# Fitting an antibody Fv to a phage protein

Target, a phage protein or one domain of it: MIDVTTVSQNDPFEFQVTVKEKDSESQHRVTMGSDDYHKLGGNDTSPEECIEAAFRFLLDREPKESILGKFDVSVISRYFPEFRDKFPDYLKA

Starting antibody, heavy and light variable domains: VH: QVQLVQSGAEVKKPGASVKVSCKASGYISTFSEINWVRQATGQGLEWMGWIALLRGVTGYAQKFQGRVTMTRNTSISTAYMELSSLRSEDTAVYYCARRNENSPINTLEYWGQGTTVTVSS VL: QSVLTQPPSVSAAPGQKVTISCSGSSSNIGGNYVSWYQQLPGTAPKLLIYDDNERPSGIPDRFSGSKSGTSATLGITGLQTGDEADYYCGTMDKSNGGTTVFGGGTKLTVL

Modelled complex:
């Protein structure tokens, strides 16, 4: 369960993300610049939906405890070069 | 406790290559990266690039594209920066640095002691 | 040739205050958190401020950071002779796929 709450709609967007599992949860603070938002989801996807999709991508690959507590979405492609190529698969869950 | 320990000083001739090592202690995850920053005498800090310690993904500053290669050996938690075709302008202190994992990006909290590379004929 | 512009030097007397500016653009300071580094002579840089205005453990509250638009400012009050150092701002720049950029550095002299 991924819960995305918008903290700021200024540029960059800021979000509080809570990942809930049966016996635990993790908290993450995430930023996304407007340029990155347009590249990832464009006009048909909300900023919150982009962040949720990004977390689905990450959670397929890493346990929630290994995901950075605070990061900008552009950091994901540093560690997962396939991110931009695979991300559309996560938008229309 | 995170610590970064670098290899010792190097003296090189123009046209040679240098390879600096940086051993990281502490927990290493997919999100652990080493950044390389250099500083010529009396000059500012110049970012060269980064490498992810586990997956080996790299990113280089455009100025160093084609001359820099960053690698790692995961079994000993060590990153390497190799700079080729050395010129006198490459004389600098080379630092490795690790980001603060509680910050969004590019906040370099942990720094190695620096490795002096001197390029002279 | 620094992406971020800082004054080359600043000075003030012990006990006084000083500010150091860092000017950038929307691709760096305007869209990303700013950090500040102190470099004492002969040593590696040390993180002084992160996330625009946060202090790591052990950094006294006389050091402060702020950001407005595409500019950031480091404030130092109660100046001490031990504060003589070079100070660098740093952040991410997204114009080339996400790089780290620094200001040119500011030498602080405590008279």
């Amino acid at each position: 369960m991924i819960d995305v709450t918008t903290v700021s709609q200024n540029d960059p967007f800021e979000f509080q993300v809570t990942v809930k599992e049966k016996d635990s949860e993790s908290q993450h603070r995430v930023t996304m610049g407007s340029d990155d938002y347009h590249k990832l989801g464009g006009n048909d996807t909300s900023p919150e939906e982009c962040i949720e999709a990004a977390f689905r991508f990450l959670l397929d690959r890493e346990p929630k405890e290994s995901i950075l507590g605070k990061f900008d979405v552009s950091v994901i492609s540093r560690y997962f070069p396939e991110f931009r190529d695979k991300f559309p698969d996560y938008l229309k869950a | 406790q995170v610590q970064l320990v670098q290899s010792g000083a190097e003296v090189k001739k123009p046209g040679a290559s240098v390879k600096v090592s940086c051993k990281a202690s502490g927990y290493i995850s997919t999100f652990s990266e080493i950044n390389w920053v250099r500083q010529a005498t009396g000059q500012g800090l110049e970012w060269m690039g980064w490498i992810a310690l586990l997956r080996g993904v790299t990113g280089y500053a455009q100025k160093f594209q084609g001359r820099v290669t960053m690698t790692r050996n995961t079994s000993i938690s060590t990153a390497y920066m190799e700079l080729s075709s050395l010129r006198s302008e490459d004389t600098a202190v080379y630092y490795c640095a690790r980001r603060n994992e509680n910050s969004p990006i590019n906040t370099l909290e942990y720094w190695g002691q620096g490795t002096t590379v001197t390029v002279s004929s | 040739q620094s992406v971020l512009t800082q004054p080359p030097s600043v000075s003030a007397a012990p006990g006084q205050k000083v500010t150091i500016s860092c000017s950038g653009s929307s691709s760096n300071i305007g869209g990303n958190y700013v950090s500040w580094y102190q470099q004492l002579p002969g040593t590696a840089p040390k993180l002084l401020i992160y996330d625009d205005n946060e202090r790591p453990s052990g950094i006294p509250d006389r050091f402060s950071g702020s950001k407005s638009g595409t500019s950031a400012t480091l404030g130092i009050t109660g100046l001490q002779t031990g504060d003589e150092a070079d100070y660098y701002c740093g952040t991410m720049d997204k114009s080339n796929g996400g790089t780290t950029v620094f200001g040119g550095g500011t030498k602080l002299t405590v008279l």

The target site includes strand residues Arg29, Thr31 and Lys70 to Asp72, a patch from Glu62 to Leu68, and a helix bearing Arg78 and Tyr79 that leads into the loop Phe80 to Glu82. Antibody residues are marked heavy or light; all others are the target's. Numbering runs sequentially along each chain, without an antibody scheme.

Every structure and change in binding here is predicted, not measured. Each candidate is made from and compared with the working design, the best so far.

## Charged contacts and the target helix

**Problem 1.** Following light K94L in CDR-L3, how does binding compare with the working design's?

**Solution.** It is predicted to be comparable. Light Lys94 forms salt bridges with Asp36 and Asp72, whereas leucine only grazes Ser74. The bridges apparently add little, as often happens when water competes for charges. The lysine stays.

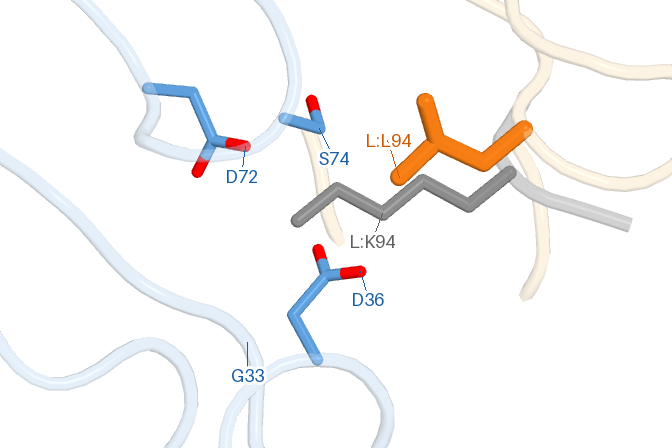
Light K94L near target Gly33, Asp36, Asp72 and Ser74, with the old side chain gray, the new one orange and target residues blue. Throughout, dashed lines are the polar contacts of just the one model drawn; the text goes by what most predictions agree on, which may be fewer bonds.

**Problem 2.** Is heavy E33R, in CDR-H1, bad news for binding?

**Solution.** Yes, predicted binding suffers badly. Heavy Glu33 pairs with Arg78 and hydrogen-bonds to Tyr79. The candidate cannot be placed reliably on the target, but putting a positive charge opposite Arg78 probably turns attraction into repulsion. The glutamate stays.

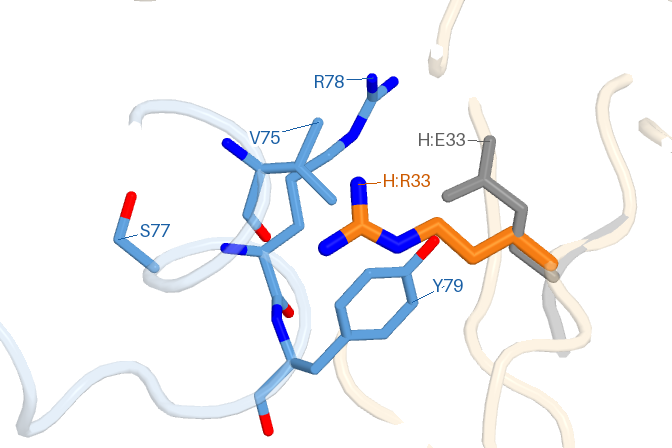
Heavy E33R laid onto the earlier design's pose, with target Val75, Ser77, Arg78 and Tyr79.

**Problem 3.** Is the candidate with heavy V57W (CDR-H2) and light D51E (CDR-L2) a stronger or weaker binder than the working design?

**Solution.** Far weaker in the prediction, and it is dropped. Heavy Val57 rests against Pro81, and light Asp51 forms a salt bridge with Lys70. The new contacts are uncertain. Tryptophan may crowd the loop, or the longer glutamate may misplace its charge; the effects cannot be separated.

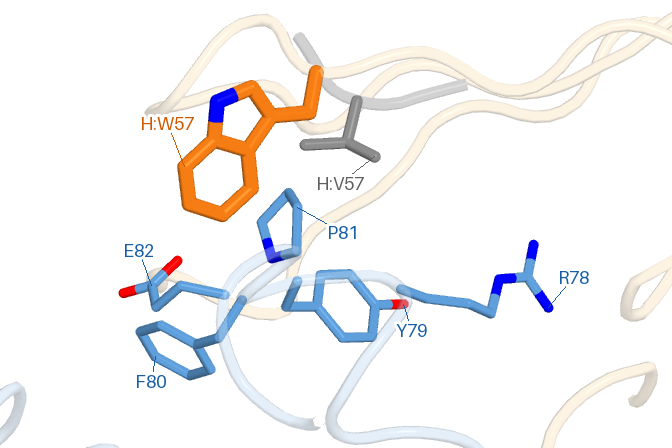
Heavy V57W with target Arg78 through Glu82.

**Problem 4.** Rate heavy A52M (CDR-H2) with heavy N102D (CDR-H3): helps, hurts, or neutral?

**Solution.** The pair hurts predicted binding and is discarded. Heavy Ala52 only brushes Tyr79, as heavy Asn102 does Lys70. Added bulk and a complementary charge might look useful, but the candidate has no trustworthy modelled arrangement, and the contacts leave the loss unexplained.

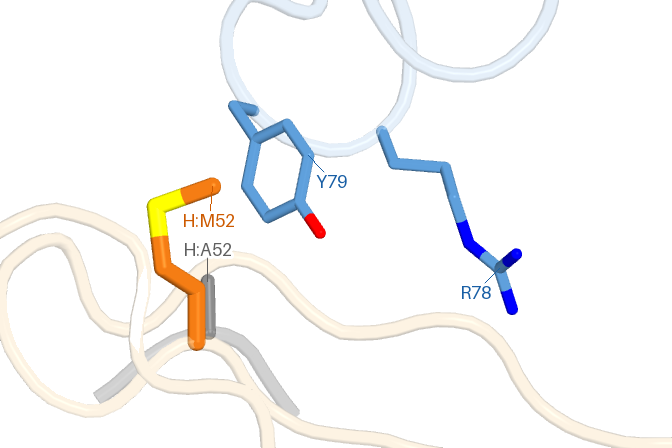
Heavy A52M laid onto the earlier design's pose, with target Arg78 and Tyr79.

## CDR-H3 between strands and helix

**Problem 5.** Consider heavy P104Y in CDR-H3. Does it raise, lower, or preserve binding?

**Solution.** It raises predicted binding greatly. Heavy Pro104 packs against Lys70 alone. Tyrosine spreads across Arg29, Thr31, Lys70 and Phe71, and its backbone hydrogen-bonds to that of Asp72. A broad ring plausibly suits this strand surface, and unlike proline, tyrosine has a backbone NH to offer.

Elsewhere, heavy Asn102 gains a backbone hydrogen bond to Lys70, heavy Trp50 packs against Tyr79, and heavy Asn106 against Arg78. Heavy Ile105 loses its packing with Val75 and Arg78, and light Lys94 its bridge to Asp72. This becomes the working design.

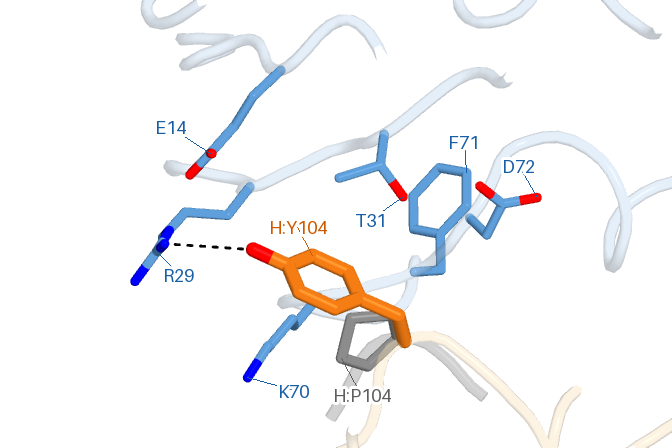
Heavy P104Y with target Glu14, Arg29, Thr31, Lys70, Phe71 and Asp72.

**Problem 6.** Following heavy W50E (CDR-H2) and heavy Y104K, how does the candidate compare with the working design?

**Solution.** It is expected to bind far worse. Heavy Trp50 covers Arg78 and Tyr79, while heavy Tyr104 covers the strands. With both rings exchanged for charges, no dependable pose emerges. Lost aromatic packing is a likely cause, though neither replacement can be blamed alone. Both rings stay.

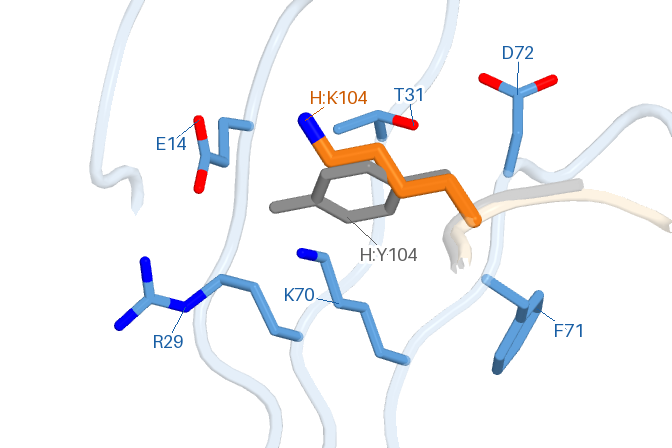
Heavy Y104K with target Glu14, Arg29, Thr31, Lys70, Phe71 and Asp72.

**Problem 7.** Do heavy I105V and N106P, both in CDR-H3, together make a stronger or weaker binder?

**Solution.** Stronger, as modelled. Heavy Val105, like the isoleucine, only skims Asp72 and Val75. Heavy Pro106 keeps the packing against Arg78 but gives up asparagine's hydrogen bonds to Arg78 and Tyr79. Heavy Glu101 now meets Leu68, while heavy Phe31 loses a backbone hydrogen bond to Tyr79.

These contacts do not readily explain the gain. Proline may steady the loop, but its effect is not isolated. Both replacements enter the working design.

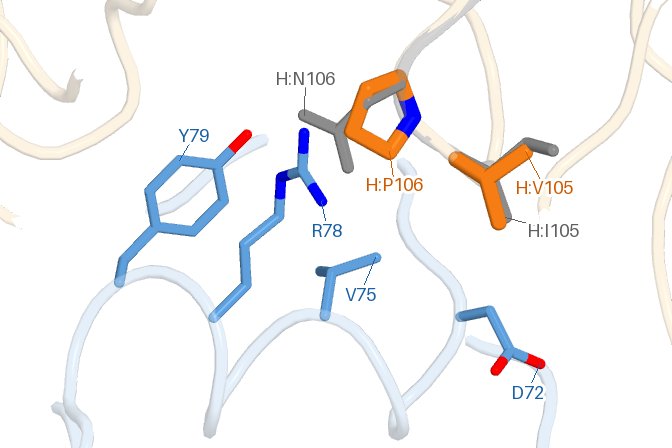
Heavy N106P and I105V with target Asp72, Val75, Arg78 and Tyr79.

## Around Tyr79 and across the strands

**Problem 8.** Does heavy R55L, in CDR-H2, spell trouble for binding?

**Solution.** Yes, computed binding suffers. Heavy Arg55 hydrogen-bonds to the Tyr79 backbone, lies against Phe80 and forms a salt bridge with Glu82. Leucine scarcely reaches Tyr79, suggesting that arginine's length and charged tip matter. Heavy Thr30 and Glu33 also lose packing, and a new backbone hydrogen bond from light Gly98 to Arg78 does not compensate. The arginine stays.

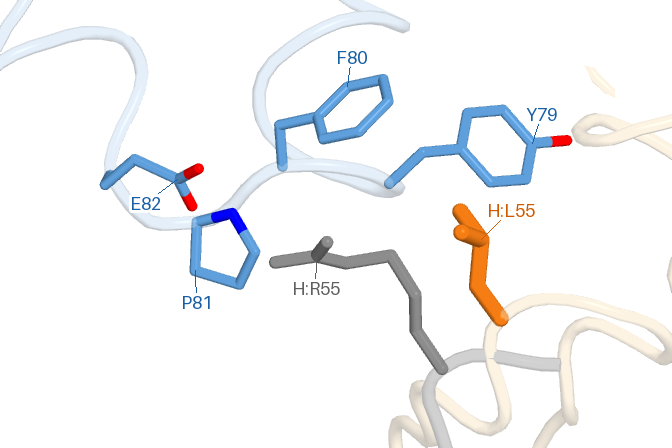
Heavy R55L with target Tyr79, Phe80, Pro81 and Glu82.

**Problem 9.** Rate heavy T30S (CDR-H1) with heavy Y104T: helps, hurts, or neutral?

**Solution.** The pair hurts modelled binding and is dropped. Heavy Ser30 retains the hydrogen bond to Glu62 and the packing against Phe80. Heavy Thr104 keeps the backbone bond and packs against Phe71 and Asp72, but no longer covers Arg29, Thr31 or Lys70. Hydrogen bonds from heavy Asn102 to Lys70 and light Tyr33 to target Thr31 also disappear. The missing ring is the likelier cause, though this pair cannot establish that.

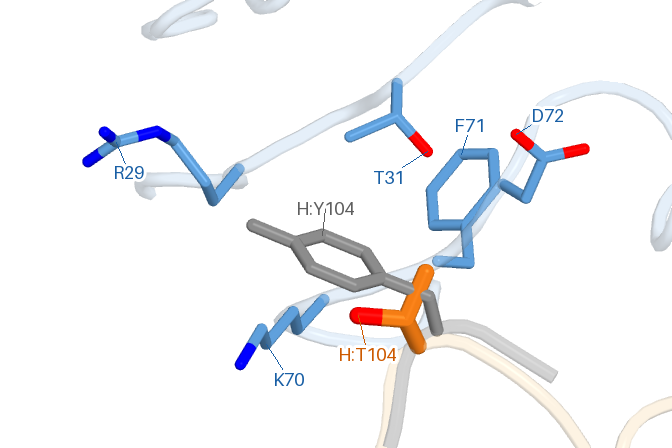
Heavy Y104T with target Arg29, Thr31, Lys70, Phe71 and Asp72.

**Problem 10.** Consider light K94T. Does it raise, lower, or preserve binding?

**Solution.** It roughly preserves predicted binding. Light Lys94 by now only grazes Asp36, and threonine makes no lasting contact. Together with the leucine result, this suggests a tolerant position. The working design is unchanged.

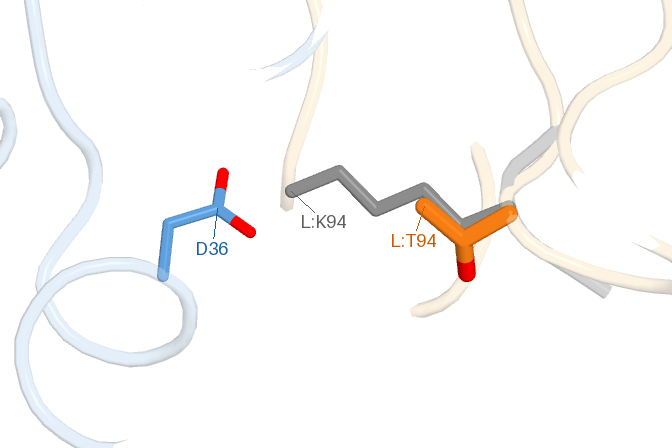
Light K94T with target Asp36.

**Problem 11.** Following heavy R99L in CDR-H3, how does binding compare with the working design's?

**Solution.** It is predicted to be worse. Heavy Arg99 hydrogen-bonds to Tyr79, which a leucine side chain cannot do, and heavy Glu101 loses its packing against Leu68. These losses seem to outweigh the backbone hydrogen bonds gained from heavy Phe31 to Tyr79 and light Gly98 to Arg78. The arginine is retained.

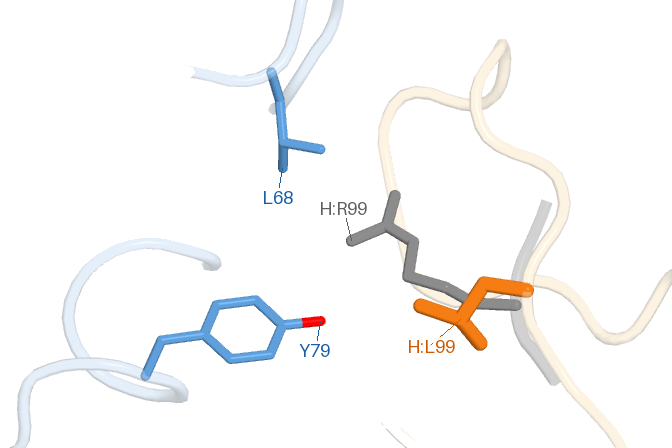
Heavy R99L with target Leu68 and Tyr79.

## The Glu62 to Lys70 stretch and its neighbours

**Problem 12.** Is heavy T30S with heavy S103A (CDR-H3) bad news for binding?

**Solution.** No, the prediction is neutral. Heavy Ser30 keeps a hydroxyl for Glu62 and still meets Phe80, so threonine's methyl appears dispensable. Heavy position 103 only brushes Lys70 and Phe71 with either side chain. Neither replacement is adopted.

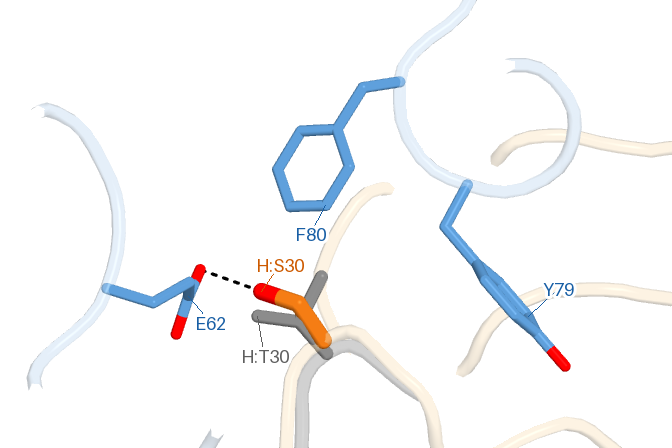
Heavy T30S with target Glu62, Tyr79 and Phe80.

**Problem 13.** Is the candidate with heavy T30S and heavy Y104G a stronger or weaker binder?

**Solution.** Far weaker, as computed, and it is discarded. Heavy Ser30 adds contact with Glu62, and heavy Arg99 and light Gly98 gain contacts too. But heavy Gly104 loses tyrosine's packing and backbone bond to Asp72, and the hydrogen bonds of heavy Asn102 and light Tyr33 vanish again.

This candidate differs from that of Problem 9 only at heavy position 104. Glycine probably costs more than threonine because it offers no side chain and loosens the loop.

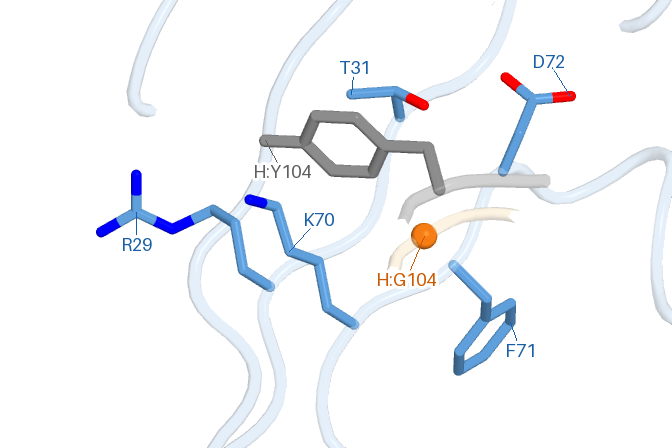
Heavy Y104G with target Arg29, Thr31, Lys70, Phe71 and Asp72.

**Problem 14.** Rate heavy F31T (CDR-H1) with light D51S: helps, hurts, or neutral?

**Solution.** The pair hurts predicted binding severely. Heavy Phe31 nestles against Ser66, Ile67, Leu68, Tyr79 and Phe80, whereas threonine reaches only Leu68 and Tyr79. Light Ser51 gives up the salt bridge with Lys70, and heavy Glu101, Asn102 and Tyr104 also lose contacts. Lost hydrophobic packing, lost charge pairing or both may be responsible. Neither replacement is kept.

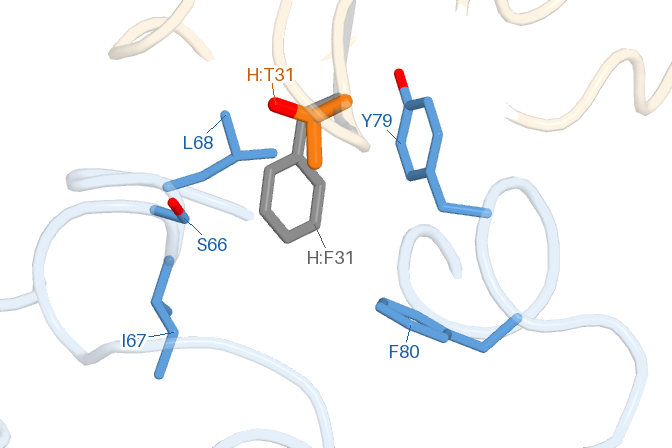
Heavy F31T with target Ser66, Ile67, Leu68, Tyr79 and Phe80.

**Problem 15.** Consider heavy S103A alone. Does it raise, lower, or preserve binding?

**Solution.** It is expected to leave binding about the same. Heavy Ser103 lightly touches Lys70 and Phe71, and alanine just Lys70, so the hydroxyl seems to contribute little. The working design stands.

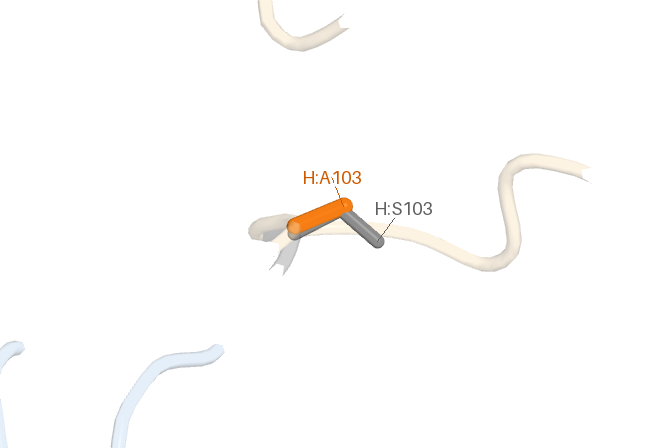
Heavy S103A, with no target residue near enough to draw.

## The whole interface

The best design, from Problem 7, carries heavy P104Y, I105V and N106P and is predicted to bind far better than the start, through a confidently modelled interface.

Its sequence: VH: QVQLVQSGAEVKKPGASVKVSCKASGYISTFSEINWVRQATGQGLEWMGWIALLRGVTGYAQKFQGRVTMTRNTSISTAYMELSSLRSEDTAVYYCARRNENSYVPTLEYWGQGTTVTVSS VL: QSVLTQPPSVSAAPGQKVTISCSGSSSNIGGNYVSWYQQLPGTAPKLLIYDDNERPSGIPDRFSGSKSGTSATLGITGLQTGDEADYYCGTMDKSNGGTTVFGGGTKLTVL

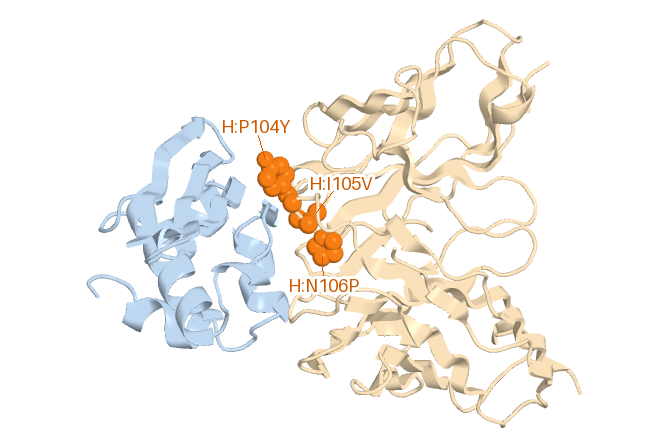
The final complex, target pale blue and antibody pale orange, with side chains that differ from the start as orange spheres.

On the target strands, the predictions favor a broad aromatic side chain at heavy 104, with a backbone able to bond to Asp72. Around Arg78 to Glu82, they favor an acid at heavy 33 and long, hydrogen-bonding arginines at heavy 55 and 99. Valine and proline at heavy 105 and 106 are favored as a pair. Paired replacements also support, less directly, keeping aromatics at heavy 31 and 50, a compact residue at heavy 57, and light Asp51 opposite Lys70.

Light 94 tolerates leucine or threonine, heavy 30 serine, and heavy 103 alanine. The changes to avoid, by these predictions, are reversing the charge facing Arg78, trading the contacting arginines for leucine, and shrinking the ring that covers the strands.